# Side-chain swaps in a nanobody against a multiphosphoryl transfer protein

Target, a multiphosphoryl transfer protein from Lentisphaerota (possibly a single domain of it): MSKTTSGIFEIINERGFHARPASLFVQQACVFDSKITVRNEATGDHADGKSLMSLLMLAAARGTKLTIVAEGTDAEEALQFLGEMIAKGFDEE

Starting nanobody: EVQLLESGGGLVQAGDSLRLSCAASGRTSSITAMGWFRQAPGKEREFVAAIRWLGGWTYYADSVKGRFTISRDNAKNTVYLQMNSLKPEDTAIYYCAADDSFRSPRPRYPSDFDYWGQGTQVTVSS

Structure prediction before any mutation:
Amino acid sequence: MSKTTSGIFEIINERGFHARPASLFVQQACVFDSKITVRNEATGDHADGKSLMSLLMLAAARGTKLTIVAEGTDAEEALQFLGEMIAKGFDEE
Amino acid sequence: EVQLLESGGGLVQAGDSLRLSCAASGRTSSITAMGWFRQAPGKEREFVAAIRWLGGWTYYADSVKGRFTISRDNAKNTVYLQMNSLKPEDTAIYYCAADDSFRSPRPRYPSDFDYWGQGTQVTVSS
Repeated sequence: MSKTTSGIFEIINERGFHARPASLFVQQACVFDSKITVRNEATGDHADGKSLMSLLMLAAARGTKLTIVAEGTDAEEALQFLGEMIAKGFDEE
Repeated sequence: EVQLLESGGGLVQAGDSLRLSCAASGRTSSITAMGWFRQAPGKEREFVAAIRWLGGWTYYADSVKGRFTISRDNAKNTVYLQMNSLKPEDTAIYYCAADDSFRSPRPRYPSDFDYWGQGTQVTVSS
């Protein structure tokens, strides 16, 4: 049963959504079948959550709010996991 | 930094139920997932079940699906494994495991977990 779900999450780690967090996000997002879209709420830019280059182009710094939209049969599971990873700062300071 | 202590193991008959507990202590706020593995004599450590800490999503090995239930109590930093309809092939040392590093969205391999308990013996006689 396909679903669309979304949530808003704030970047809290010092360096923001740089190459390491973006790579980790892509790696984990690709485990899910759902389509993952990330919107930078400060700029309005959208990114494919499964594309490293797309995410890096968001240039999301510490304090930036991101809207994550997941669409698919595992959308709720995907949103919960990816959101938690952001909320805990990608295990970075 | 995280210590895990299993309890609840024992000797039971085929068809019986048993409930395992695993209490986490130390830096428990960092836990992202917990799970259970088991190891029978002469065999490799086998995945049983896992639960993601905040979202509560659960994952089970096919061999236990429908018979075992993993659950958690956030206030007690404790994960449980309710084992119903036990069979002799469930005989093993059961290990609690915890992940604090987002190693996998759907944890199921020993490499997906950072911390391990000492294990508790479950023996199911026919």

The site combined the target's helical residues L24, Q27, Q28, V31, E76, E77, Q80, F81, E84, M85 and K88 with its loop residues F32, D74 and D91. The starting binder met it through R52, L54, W57 and Y59 in CDR2, and F102, P105 and R106 in CDR3. Residues are numbered sequentially along each chain, not by an antibody scheme.

Every structure and binding effect described here was computed, not measured. Each variant was built from and compared with the reference, meaning the best design up to that point.

## R52L + L54F

Binder R52 lay against target F81 and hydrogen-bonded to Q80 and the backbone of E77, while binder L54 rested on target E84. The pair of swaps was predicted to impair binding.

L52 kept only the F81 contact, F54 touched E84 and K88, and binder P105 lost touch with target Q28. Leucine cannot replace arginine's side-chain hydrogen bonds, which may explain part of the loss.

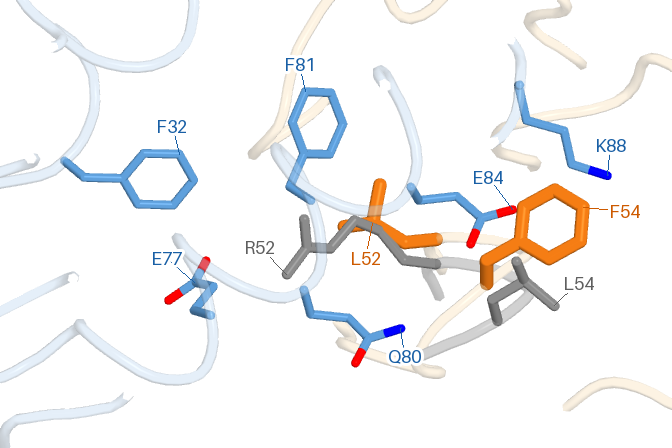
R52L + L54F near target E77, Q80, F81, E84 and K88, with old side chains in gray, new ones in orange and target residues in blue. Throughout, dashed lines are the polar contacts of just the one model drawn; the description keeps to bonds found in a majority of the models.

## G55L + W57L

Binder G55 grazed target Q80, and binder W57 covered target E76 and E77. This variant was far less likely to bind, by the model.

No reliable pose emerged. Leucine may have been too bulky at 55, or a poor substitute for a flat aromatic face at 57.

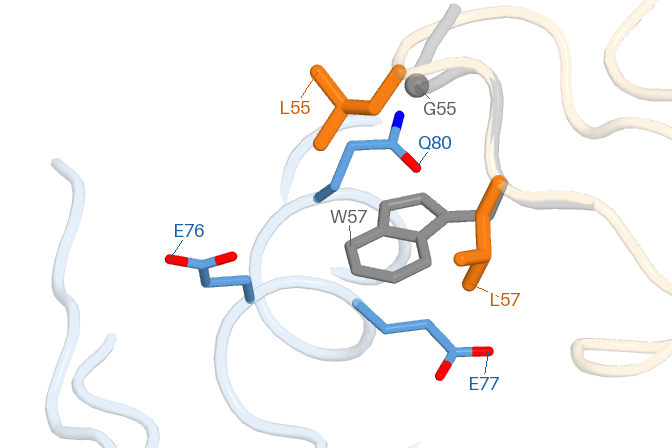
G55L + W57L laid onto the reference pose, beside target E76, E77 and Q80.

## L54M + F102Y

Binder L54 touched target E84. Binder F102 nestled among target F81, E84, M85 and K88, its backbone hydrogen-bonded to Q28. The variant ranked lower.

M54 stayed on E84, and Y102 retained the old contacts while reaching D91 and hydrogen-bonding to E84. These added contacts do not explain the decline.

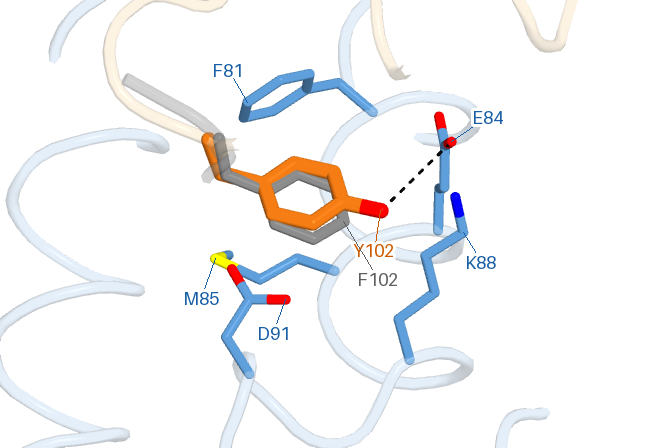
F102Y among target F81, E84, M85, K88 and D91.

## T32S + L54P

Binder T32, in CDR1, brushed target E84 and K88, and binder L54 also met E84. Predicted affinity decreased sharply.

S32 had no lasting contact, while P54 remained on E84. Binder W57 gained a hydrogen bond to target Q80, and the backbone bond to target Q28 passed from binder F102 to R103. Proline's restricted backbone may have strained CDR2, though its effect was not isolated.

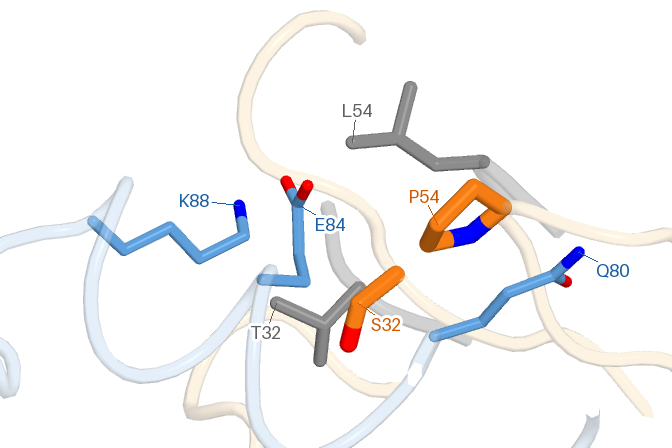
T32S + L54P near target Q80, E84 and K88.

## D100E + S101H

Binder D100 and S101 each made only glancing contact with target D91. The variant ranked about level with the starting design, which remained the reference.

E100 was still marginal, whereas H101 settled against D91. Closer contact at this edge of the site brought no evident benefit.

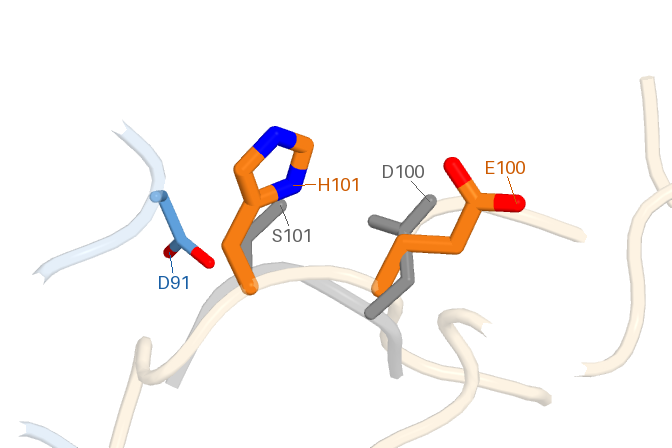
D100E + S101H beside target D91.

## F102N + P105F

Binder F102 occupied the patch around target F81 and M85, and binder P105 fitted against target Q28, V31, F32 and F81. The variant was predicted to bind much more weakly.

The model could not place it with confidence. Asparagine probably covered the hydrophobic patch poorly, and phenylalanine may have overfilled the space at 105.

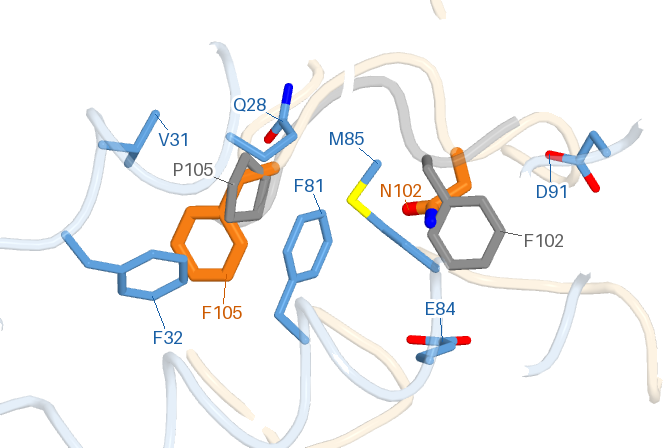
F102N + P105F with target Q28, V31, F32, F81, E84, M85 and D91.

## S101T + P105K

Binder S101 lightly touched target D91, while binder P105 sat against the largely nonpolar cluster of target V31, F32 and F81. These swaps were predicted to impair binding severely.

No dependable pose was found. A long, charged lysine seems ill suited to that cluster, although the branched threonine may also have contributed.

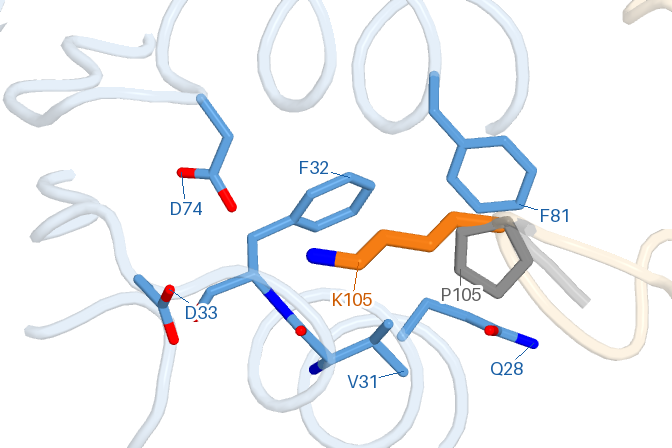
P105K laid onto the reference pose, near target Q28, V31, F32 and F81.

## F102M + P105A

Binder F102 contacted target F81, E84, M85 and K88 and made a backbone bond to Q28. Binder P105 touched target Q28, V31, F32 and F81. Predicted affinity increased, and this variant became the reference.

M102 kept the same side-chain partners but lost the Q28 bond. Binder A105 and R103 now both bonded to target Q28 through their backbones, A105 stayed against F32 and F81, and binder R106 picked up target V31. Replacing proline frees a backbone NH, and flexible methionine may have helped the loop settle, but neither swap was tested alone.

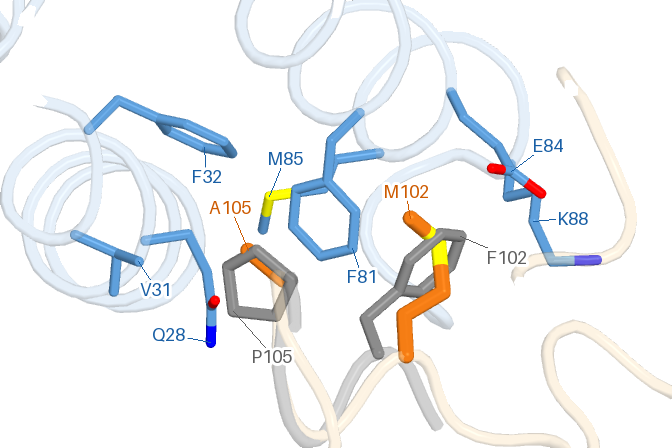
F102M + P105A against target Q28, V31, F32, F81, E84, M85 and K88.

## T32R + R106Y

In the new reference, binder T32 touched target K88. Binder R106 lay along target V31 and F32 and formed salt bridges with D74 and E77. The variant ranked far lower.

Its placement was uncertain. Tyrosine cannot form those salt bridges, and an arginine at 32 may have been repelled by K88.

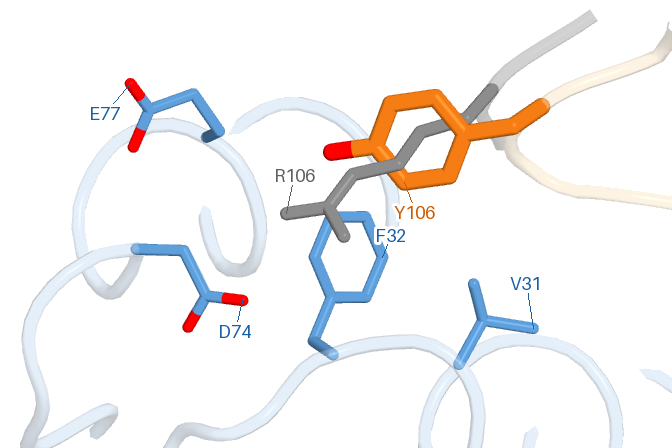
R106Y near target V31, F32, D74 and E77.

## L54K + A105S

Binder L54 rested on target Q80 and E84. Binder A105 touched target F32 and F81, with its backbone bonded to Q28. By the model, this variant was less likely to bind.

K54 touched only E84, without forming a salt bridge. S105 kept alanine's contacts and added a hydrogen bond to Q28. That bond may not have repaid the cost of placing a hydroxyl beside aromatic rings, or the loss may have come from position 54.

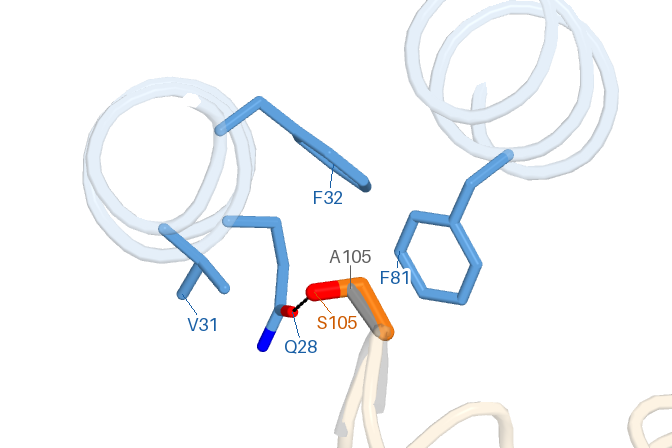
A105S beside target Q28, V31, F32 and F81.

## L54Q + G55S

Binder L54 lay on target Q80 and E84, while binder G55 only skimmed Q80. The pair was predicted to improve binding, and both swaps entered the reference.

Q54 made just faint contact with E84, and S55 now sat against Q80. Neutral, polar side chains plausibly suited this polar stretch of helix, though the share of each is unknown.

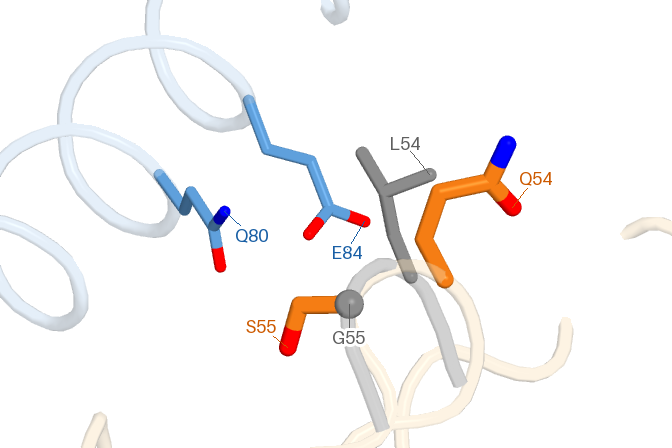
L54Q + G55S next to target Q80 and E84.

## R52I + R106W

By this stage binder R52 contacted only target F81. Binder R106 touched target F32 and still paired with D74 and E77. Predicted affinity decreased steeply.

The model gave no trustworthy pose. Removing two positive charges opposite an acidic surface was a likely cause, consistent with the earlier variants that replaced either arginine.

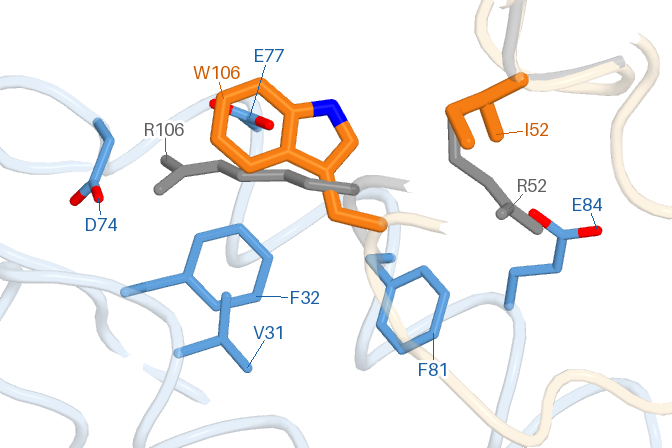
R52I + R106W laid onto the reference pose, near target F32, D74, E77 and F81.

## D100S + M102F

Binder D100 had no persistent target contact, and binder M102 filled the patch of target F81, E84, M85 and K88. The variant was predicted to bind far more weakly.

S100 grazed target D91. F102 kept the patch, reached D91 and regained its backbone bond to Q28, while binder T32 lost target K88. The contacts hardly account for so large a drop. Methionine may have fitted this loop better, or D100 may have supported the loop's shape.

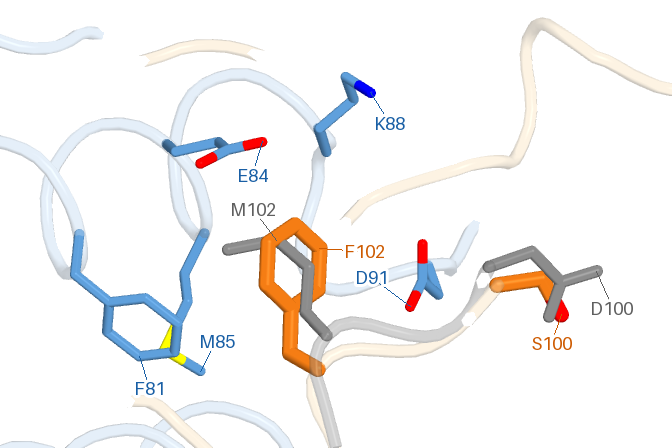
D100S + M102F with target F81, E84, M85, K88 and D91.

## W57F + D99T

Binder W57 covered target E76 and E77 and hydrogen-bonded to Q80, whereas binder D99 had no stable contact with the target. This variant ranked higher and took over as the reference.

F57 kept E76 and E77 but gave up the hydrogen bond, and T99 still made no steady contact. Binder S101 and the backbone of M102 gained hydrogen bonds to target D91, which M102 also leaned against. Removing a negative charge at 99 may have let CDR3 approach D91, although the smaller ring at 57 could also have helped.

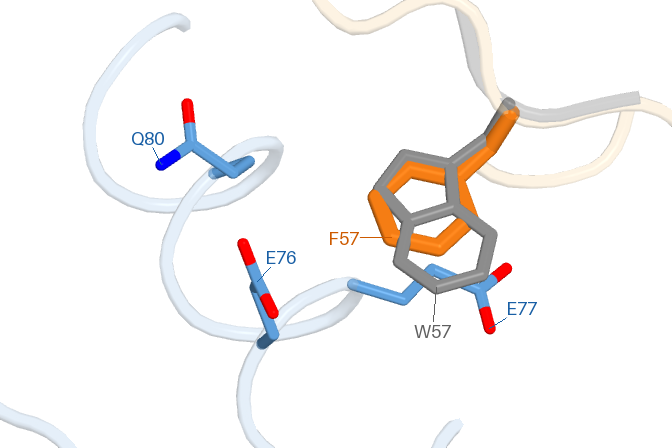
W57F beside target E76, E77 and Q80.

## Y59D + R103K

Binder Y59 lay against target E77 and hydrogen-bonded to it, and binder R103 bonded through its backbone to target Q28. The swaps were predicted to impair binding.

K103 preserved the backbone bond, but D59 held no steady contact, and binder S101 lost its bond to target D91. Replacing tyrosine with a short acid near E77 seems the likelier cause.

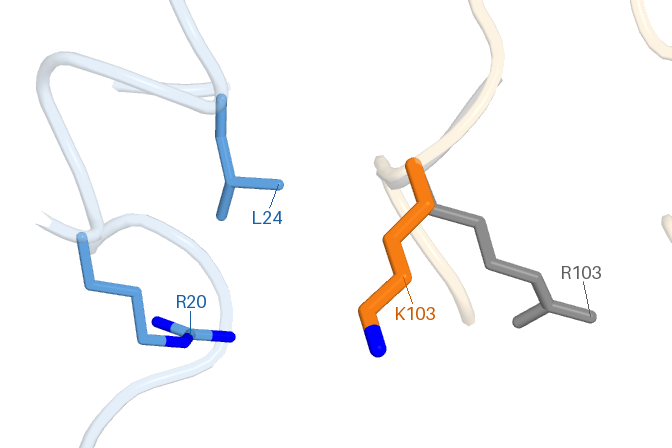
R103K with target R20 and L24.

## S55D + S101L

Binder S55 sat against target Q80, and binder S101 hydrogen-bonded to target D91. The variant was much less likely to bind, according to the model.

No convincing pose resulted. Aspartate would have added negative charge near an acidic helix, and leucine could not supply serine's side-chain hydrogen bond.

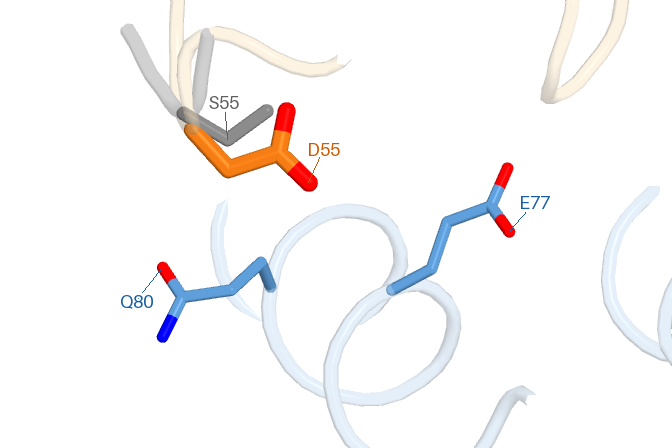
S55D laid onto the reference pose, near target E77 and Q80.

## The final design

The best design carried F102M + P105A, L54Q + G55S and W57F + D99T. It ranked far higher than the start, and its predicted interface was confident.

Final sequence: EVQLLESGGGLVQAGDSLRLSCAASGRTSSITAMGWFRQAPGKEREFVAAIRWQSGFTYYADSVKGRFTISRDNAKNTVYLQMNSLKPEDTAIYYCAATDSMRSARPRYPSDFDYWGQGTQVTVSS

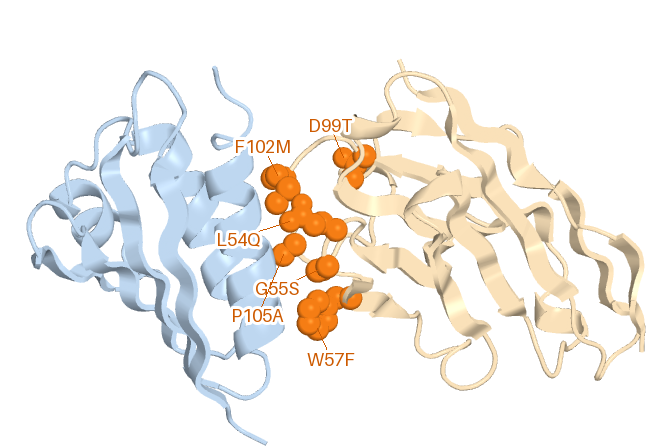
The whole final complex, with the target in pale blue, the binder in pale orange and the side chains that differ from the start as orange spheres.

## What this target wants from a binder

All swaps came in pairs, so preferences at single positions are inferences. In CDR3, the predictions favored flexible, hydrophobic methionine at binder position 102, over target F81 and M85. They favored small alanine at 105, against target F32 and F81, and arginine at 106, paired with target D74 and E77. Backbone hydrogen bonds from binder 103 and 105 held target Q28. Serine at 101 and the backbone of 102 engaged target D91, with neutral threonine nearby at 99.

In CDR2, the predictions favored arginine at 52 against target F81, neutral glutamine at 54 by E84, and small serine at 55 by Q80. They also favored aromatic rings along target E76 and E77: phenylalanine at binder 57 and hydrogen-bonding tyrosine at 59.

The model disfavored variants that removed the arginine at 52 or 106, put bulk or charge at 105, placed proline at 54, or introduced aspartate at 55 or 59. Extra contacts alone were a poor guide, since several variants gained a hydrogen bond and still ranked lower.